Antibody Contacts with an Actinomycete Response Regulator

The target is a response regulator transcription factor from Actinomycetes, possibly a single domain of it, and the binder is an antibody Fv. Every structure and binding effect described here comes from computation rather than measurement.

Target sequence: MAITSGYRRDPGPTPVAGGIHPRSDAEALTERELDGLRLIGRGATNTEIGQELYISEGTVKTHVGRIFSKLGLRDRAAAVVFAFDHGLVRPES

Starting design: VH: QVQLKESGPGLVAPSQSLSITCTVSGFSLTSAIVHWVRQPPGKGLEWLGMMIAGGSTYYNSALKSRLSISKDNSKSQVFLKMNSLQTDDTAMYYCASWLEGSPPALYYWGQGTSVTVSS VL: DIVMTQSPSSLAMSVGQKVTMNCKSSQSLFLFLYQQNALAWYQQKPGQSPKLLIYFASTRESGVPDRFIGSGSGTDFTLTISSVEAEDLADYFCQQLFSFTSTFGGGTKVEIK

Modelled complex:
Amino acid sequence: MAITSGYRRDPGPTPVAGGIHPRSDAEALTERELDGLRLIGRGATNTEIGQELYISEGTVKTHVGRIFSKLGLRDRAAAVVFAFDHGLVRPES
Amino acid sequence: QVQLKESGPGLVAPSQSLSITCTVSGFSLTSAIVHWVRQPPGKGLEWLGMMIAGGSTYYNSALKSRLSISKDNSKSQVFLKMNSLQTDDTAMYYCASWLEGSPPALYYWGQGTSVTVSS
Amino acid sequence: DIVMTQSPSSLAMSVGQKVTMNCKSSQSLFLFLYQQNALAWYQQKPGQSPKLLIYFASTRESGVPDRFIGSGSGTDFTLTISSVEAEDLADYFCQQLFSFTSTFGGGTKVEIK
């Protein structure tokens, strides 16, 4: 149904694991990248992310870079805001 | 079904090296986190080290200089090497594993292989 | 490294009695992703390999009887056998999987009178 004025769905992305939609020209987040984004949203350091996911810190840095690229995020602060805006983290104790 | 089986030399002379092979079936080593654990006779479990799915290795701080863990993904084998054996390295040696992404725990254990270090 | 301290080192109970053993870590084992503690309990019957009983401090592995109850959080954890059976004769170990350098507690030997 492409006939309504001004209506278009996001052009071309496949569904993202965990319900996060990438930018129109980006690949979907992997399950691992989504877990990383959840931890970023909780304020985890790269070291803490590596320990929780059982991956090296070098791999964490690669995943963080891919998350930012796929979602069009400028920096870590933007990623924290993004995680809250999409319900990946909740303000709880 | 996931199965792990250790294979080792049984008897080793002091100052020699130990090599143990853990053969895995039922999952791919590219998704596995594999731990090595030993148990001296009548004693508790001692964690030796692990390899995460990506291949990085981590070791018991007290034994680190003598240990090496490696794998061959195509053969579904993980290897433990320990150098400079002494009589107090006599123990049952186990490999144990879990799959990356699962809640952390050692879900799968081999039967163990007995290693005696004796002159 | 995270130190894991188990107590008591041994105990003996009659069938039907409640068994309680403790495990204390030198630092918190809390995982943000799971909202759970990276603490596992294992049973080792004589002559056998260890068997996973509990993960995430309180979640029973499949096939583990309801009488095995894990509890606690942060640094203080407990394994309880609500009504011990003869087949529960074993050594019990806790393990932290929070750090890349994992550690086991010293174990608790449970004997049946």

Numbering runs sequentially along each chain, without a standard antibody scheme. In the starting design, heavy-chain Ile33, Met50, Ile52, Trp98 and Pro104 gather around Tyr54, on a loop of the target, while heavy-chain Glu100 forms a salt bridge with target Arg32. Light-chain CDR-L1 lies against the neighbouring helices, where the backbone of Phe32 and Leu33 hydrogen-bonds to target Glu52. From CDR-L3, light-chain Leu97 and Phe100 also reach Tyr54. Each trial makes one or two swaps in the template, the best design so far, and is judged against it.

1. Light-chain Leu33Ser replaces a CDR-L1 leucine that rests against target Asp35, Arg38 and Leu39. The predicted effect is strongly negative, and the variant cannot be placed on the target with confidence. Serine is probably too small and polar to cover Leu39 and the nonpolar stems of the charged residues beside it.

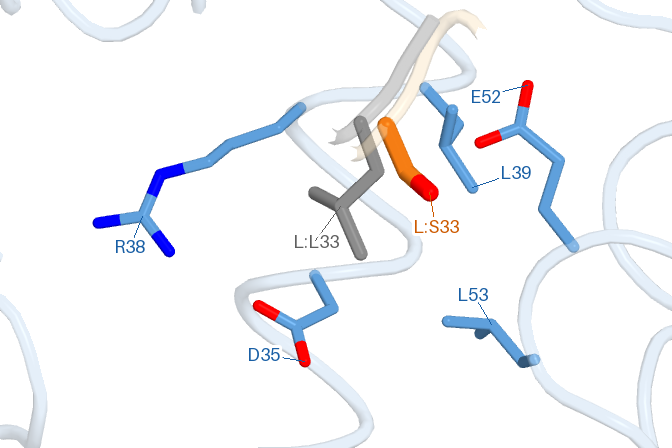
Light-chain Leu33Ser, laid onto the template's pose near target Asp35, Arg38 and Leu39, with the old side chain gray, the new one orange and target residues blue. These views use one predicted model apiece and draw its polar contacts as dashes; the text counts only contacts that most of the models share.

2. Heavy-chain Ile52Leu alters a CDR-H2 residue in contact with target Tyr54 and Ile55. Predicted affinity is much lower, and no reliable binding arrangement emerges. The two side chains have the same size and a similar hydrophobic character, which suggests that the position of the branch matters against this loop.

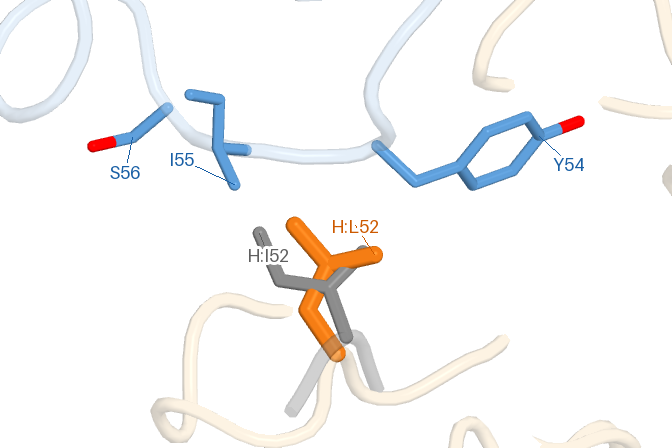
Heavy-chain Ile52Leu, laid onto the template's pose beside target Tyr54, Ile55 and Ser56.

3. Light-chain Phe32Leu and Tyr34Phe are made together in CDR-L1. Phe32 hydrogen-bonds to target Glu52 through its backbone, while Tyr34 only grazes that residue. The modelled interaction gets much stronger, and both swaps enter the template. Leu32 keeps the backbone bond and now lies against target Arg42 and Ala44, whereas Phe34 remains marginal. A smaller, more flexible side chain may fit that patch better than a ring, although neither swap is tested alone.

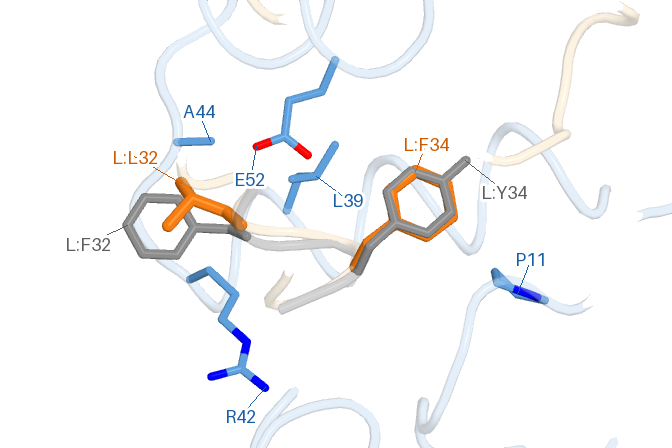
Light-chain Phe32Leu and Tyr34Phe near target Arg42, Ala44 and Glu52, with the old binder laid onto the new pose.

4. Heavy-chain Glu100Tyr removes the CDR-H3 carboxylate that pairs with target Arg32. The swap is expected to hurt badly. Tyrosine still leans on the arginine and hydrogen-bonds to it, but the salt bridge is gone. A neutral polar group appears to be a poor substitute for a negative charge here.

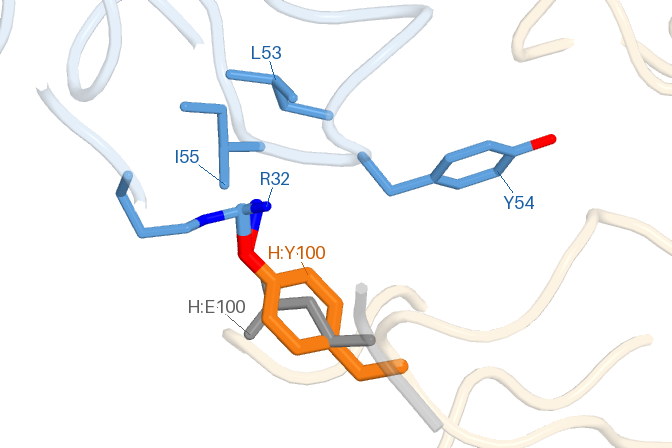
Heavy-chain Glu100Tyr with target Arg32, Leu53, Tyr54 and Ile55.

5. Heavy-chain Gly26Leu adds bulk at a CDR-H1 position with no lasting target contact. It is predicted to be neutral, and the template stays as it is. Although the pose shifts, the leucine finds no steady partner either, so its hydrophobic surface presumably goes unused.

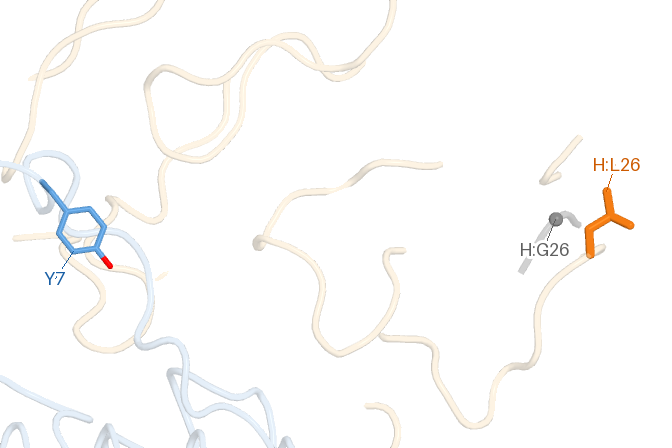
Heavy-chain Gly26Leu, shown with target Tyr7.

6. Light-chain Leu31Arg is combined with light-chain Phe100Met. Leu31 lies against target Glu52, and Phe100 covers target Gly50, Gln51 and Tyr54. The modelled interaction gets far weaker. Arg31 forms a salt bridge with Glu52 and hydrogen-bonds to the backbone of Gln51 and Glu52, but Met100 no longer reaches Gly50, the pose moves, and light-chain Leu33 leaves target Arg38. The lost packing may outweigh the new polar bonds, with either swap potentially responsible.

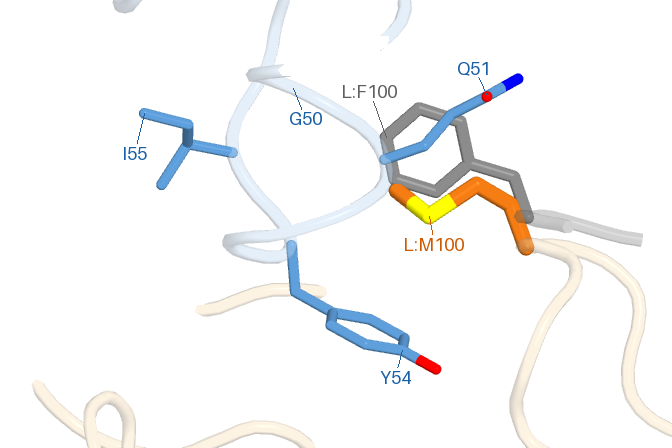
Light-chain Phe100Met beside target Gly50, Gln51, Tyr54 and Ile55.

7. Heavy-chain Ile33Ser shrinks a CDR-H1 residue that presses on target Tyr54, and light-chain Glu61Asp shortens a CDR-L2 residue without a steady partner. The pair is predicted to be highly deleterious, leaving the position of the antibody uncertain. Loss of hydrophobic cover for Tyr54 is the likelier cause, but the two effects cannot be separated.

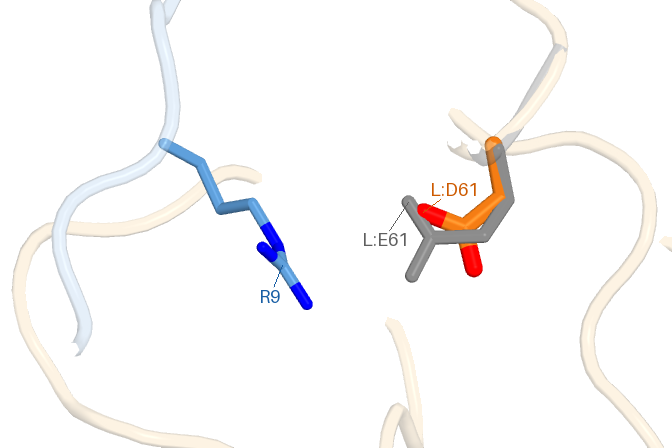
Light-chain Glu61Asp, laid onto the template's pose and shown with target Arg9.

8. Heavy-chain Ser31Gly, in CDR-H1, accompanies light-chain Tyr55Gln, in the framework. Neither original residue touches the target consistently. Predicted affinity is far lower. The replacements make no steady contact either, so the contacts do not explain the result. A more flexible loop or weaker internal support for the binding loops is conceivable.

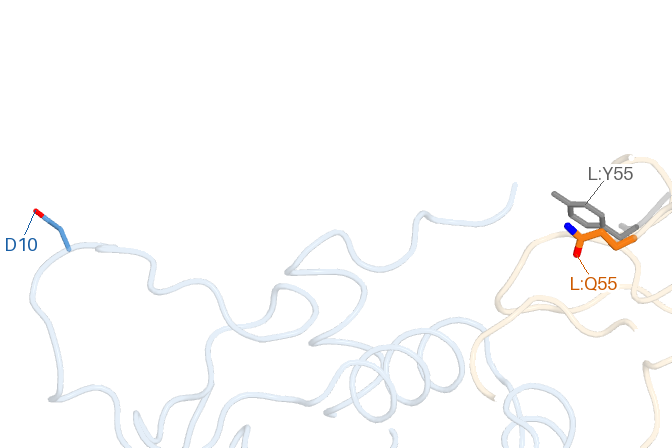
Light-chain Tyr55Gln, shown with target Asp10.

9. Light-chain Leu33Ile exchanges the leucine on target Asp35, Arg38 and Leu39 for its isomer. The predicted effect is markedly negative. Ile33 keeps Asp35, Leu39 and the backbone bond to Glu52, but trades Arg38 for packing against Glu52 and Leu53. Heavy-chain Ile52 gains target Ser56 and light-chain Leu32 gains target Leu39, while light-chain Gln35 leaves target Arg42 and the salt bridge from heavy-chain Glu100 to target Arg32 breaks. Together with the serine result, this suggests that the site needs leucine's shape as well as its hydrophobicity.

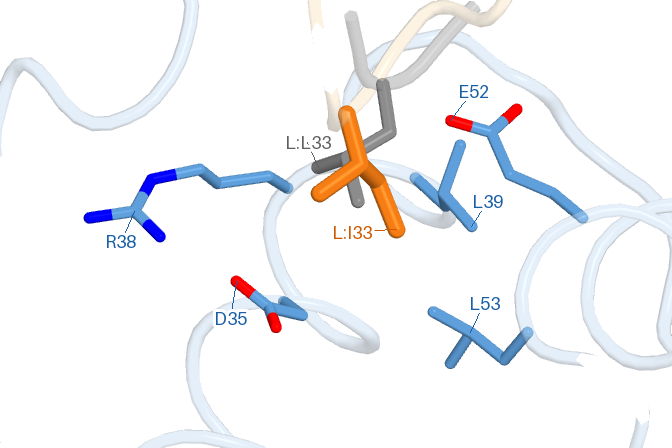
Light-chain Leu33Ile among target Asp35, Arg38, Leu39, Glu52 and Leu53.

10. Light-chain Phe98Lys and Phe100Tyr both fall in CDR-L3. Phe98 only brushes target Gln51 and Tyr54, whereas Phe100 sits against both and against Gly50. The pair is predicted to be beneficial and is carried forward. In a shifted pose, Lys98 stays peripheral. Tyr100 gives up Tyr54 but keeps Gly50 and Gln51, hydrogen-bonding through its backbone to Gln51 and through its hydroxyl to the backbone of target Ile55. A ring with a polar tip plausibly suits this exposed stretch of main chain, though Lys98 may also contribute.

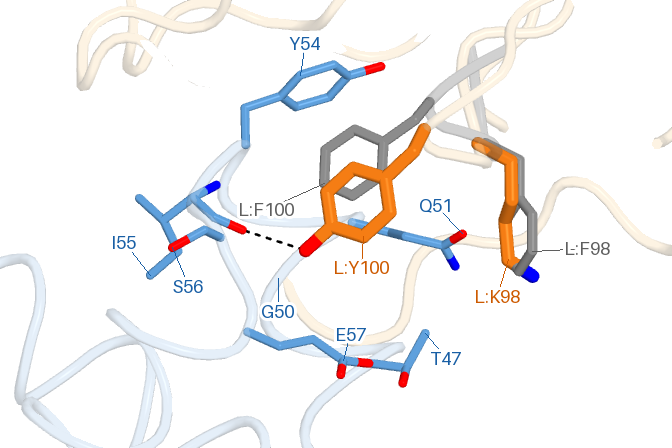
Light-chain Phe100Tyr and Phe98Lys near target Gly50, Gln51, Tyr54 and Ile55.

11. Heavy-chain Ile52Leu returns, now with light-chain Leu33Val. The original residues contact target Tyr54 and Ile55, and target Asp35, Arg38 and Leu39, respectively. The combination is expected to hurt considerably. Leu52 keeps its partners and adds Ser56, while Val33 lets go of Asp35 and Arg38 and settles on Leu39, Glu52 and Leu53. As the pose moves, heavy-chain Pro104 meets Tyr54 and light-chain Tyr100 gains bonds to the target backbone, but the Arg32 salt bridge is lost. Valine thus echoes isoleucine, hinting that branching close to the backbone misfits this site, although Ile52Leu also fared poorly alone.

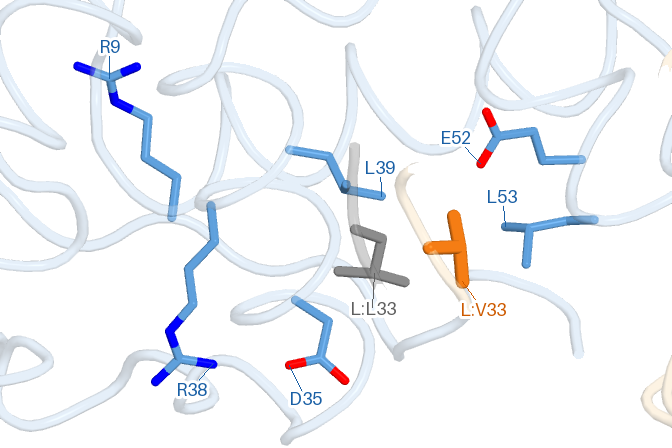
Light-chain Leu33Val among target Asp35, Arg38, Leu39, Glu52 and Leu53.

12. Heavy-chain Ser102Lys and Tyr108Trp enlarge two CDR-H3 residues that make no sustained contact with the target. Predicted affinity is about the same, and neither swap is kept. The pose shifts without bringing either new side chain into steady contact, which may explain why the added charge and bulk matter so little.

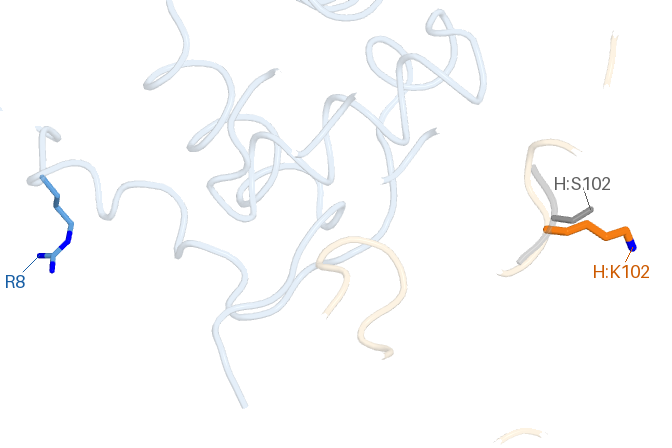
Heavy-chain Ser102Lys, shown with target Arg8.

13. Light-chain Gln35Arg changes a CDR-L1 residue that skims target Arg42. The modelled interaction is essentially unchanged, so the template stands. The new arginine puts a positive charge close to Arg42, while in the adjusted pose light-chain Leu32 gains a backbone hydrogen bond to that same residue. Repulsion and the added bond may roughly cancel.

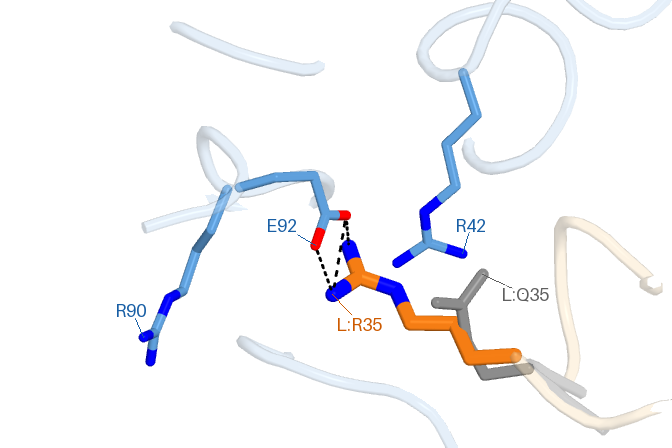
Light-chain Gln35Arg with target Arg42, Arg90 and Glu92.

14. Light-chain Phe34Asp and Lys98Ala replace two peripheral residues, the first grazing target Glu52 and the second target Gln51 and Tyr54. The predicted effect is severely negative, and no trustworthy placement is found. Aspartate would bring a negative charge near Glu52, which the CDR-L1 backbone binds, so repulsion is a reasonable guess. Removal of the lysine could matter as well.

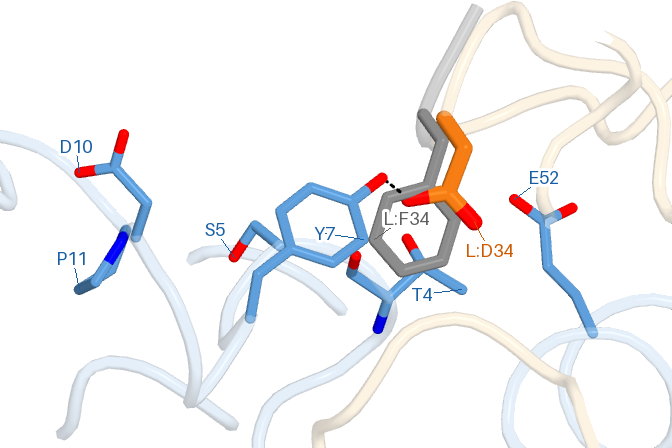
Light-chain Phe34Asp with target Tyr7, Asp10, Pro11 and Glu52.

15. Light-chain Leu97Tyr puts a ring on a CDR-L3 residue whose backbone hydrogen-bonds to target Tyr54. The modelled interaction gets weaker. That bond survives, but the pose shifts, and light-chain Leu32 loses its packing on target Arg42 even as the backbones of Leu32 and Leu33 gain bonds to it. The larger side chain adds no contact of its own and may disturb the seating of CDR-L1.

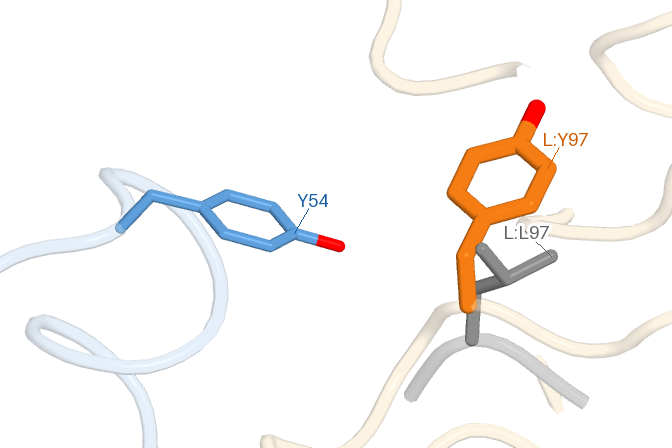
Light-chain Leu97Tyr beside target Tyr54.

16. Heavy-chain Pro103Ala is paired with light-chain Phe30Asn. The proline, in CDR-H3, has no regular partner, and the phenylalanine, in CDR-L1, makes only glancing contact with target Glu52. The pair is predicted to be neutral and is not retained. With a change in pose, Ala103 meets target Tyr7, Asn30 stays marginal, and light-chain Leu32 slips off target Arg42. The gain and the loss may offset each other.

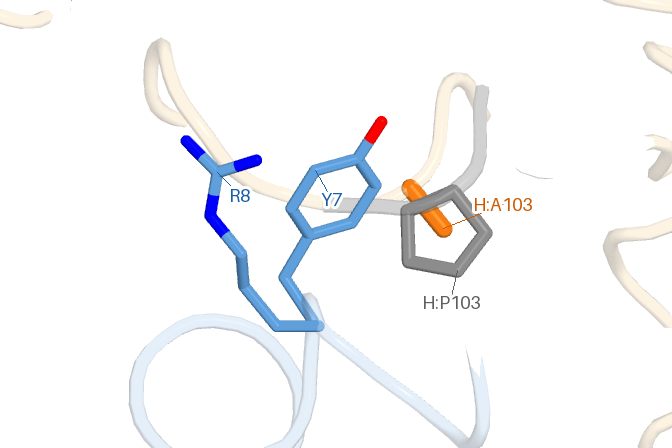
Heavy-chain Pro103Ala with target Tyr7 and Arg8.

17. Light-chain Ser99His enlarges a CDR-L3 residue at the fringe of target Gln51 and Tyr54. It is expected neither to help nor to hurt appreciably, and serine stays. The pose shifts and histidine rests against Gln51, but contact with a flexible polar side chain, without a hydrogen bond, probably offers little.

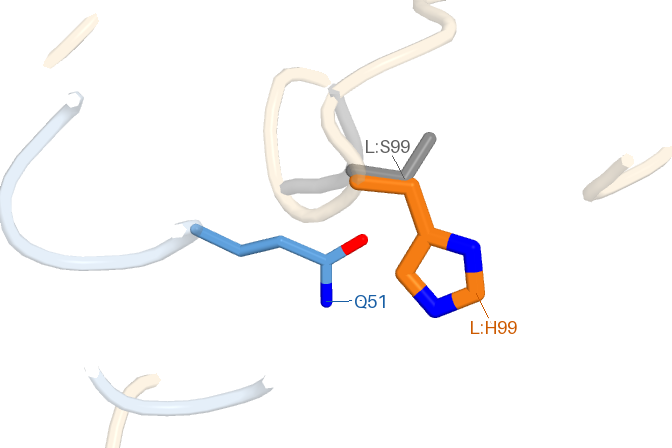
Light-chain Ser99His beside target Gln51.

18. Light-chain Phe34Lys replaces the CDR-L1 ring that lightly touches target Glu52. Predicted affinity is higher, and the variant becomes the template. The pose adjusts so that the backbone of Lys34 hydrogen-bonds to Glu52 and that of light-chain Leu32 to target Arg42. The latter bond also appears in trials 13 and 15, so it is unlikely to be the whole explanation. Lysine forms no salt bridge, but its charge may suit the surroundings of Glu52, consistent with the poor showing of the aspartate-containing variant.

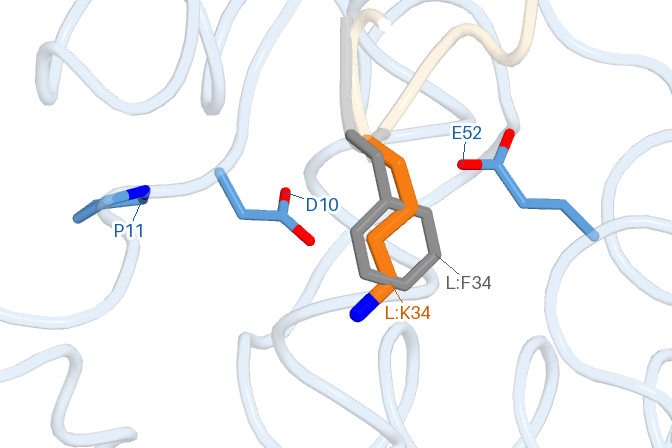
Light-chain Phe34Lys with target Asp10, Pro11 and Glu52.

The best design overall combines the swaps from trials 3, 10 and 18. Relative to the start, it carries light-chain Phe32Leu, Tyr34Lys, Phe98Lys and Phe100Tyr, with the heavy chain unchanged. Its interface is modelled with confidence, and its predicted affinity is far higher.

Final design: VH: QVQLKESGPGLVAPSQSLSITCTVSGFSLTSAIVHWVRQPPGKGLEWLGMMIAGGSTYYNSALKSRLSISKDNSKSQVFLKMNSLQTDDTAMYYCASWLEGSPPALYYWGQGTSVTVSS VL: DIVMTQSPSSLAMSVGQKVTMNCKSSQSLFLLLKQQNALAWYQQKPGQSPKLLIYFASTRESGVPDRFIGSGSGTDFTLTISSVEAEDLADYFCQQLKSYTSTFGGGTKVEIK

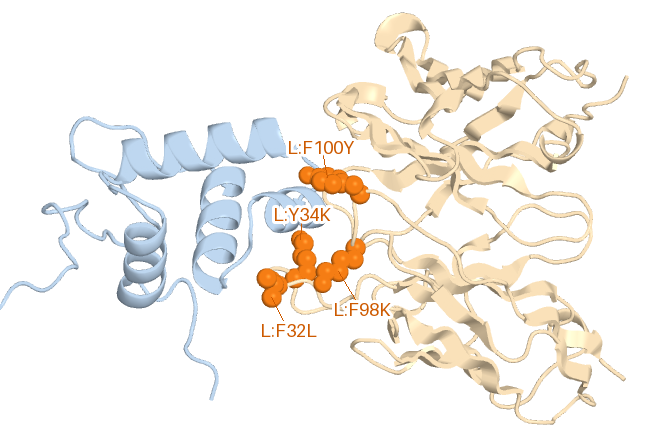
The whole final complex, with the target pale blue, the binder pale orange and the side chains that differ from the start as orange spheres.

Against this target, the predictions favor a hydrophobic cradle for Tyr54, built from heavy-chain Ile33, Met50, Ile52 and Trp98, and a negative charge at heavy-chain position 100 to meet target Arg32. On the target's helices, they favor leucine at light-chain position 33, spanning Asp35, Arg38 and Leu39, and leucine at light-chain position 32, against Arg42 and Ala44. Target Glu52 is held by the CDR-L1 backbone, with Leu31 alongside and lysine preferred at position 34. In CDR-L3, they favor keeping Leu97 and placing tyrosine at position 100, against target Gly50 and Gln51 and within reach of the Ile55 backbone. The preferences for light-chain Leu32 and Tyr100 rest on paired swaps and are less certain.

The predictions argue against shrinking or rebranching light-chain Leu33, rebranching heavy-chain Ile52, neutralising heavy-chain Glu100 or placing a ring at light-chain position 97. More tentatively, they discourage a small polar residue at heavy-chain position 33 and an acid at light-chain position 34. Added bulk at the fringe brings no predicted gain, and a new contact is seldom favored when it comes at the cost of the existing hold on target Arg32 or Arg38.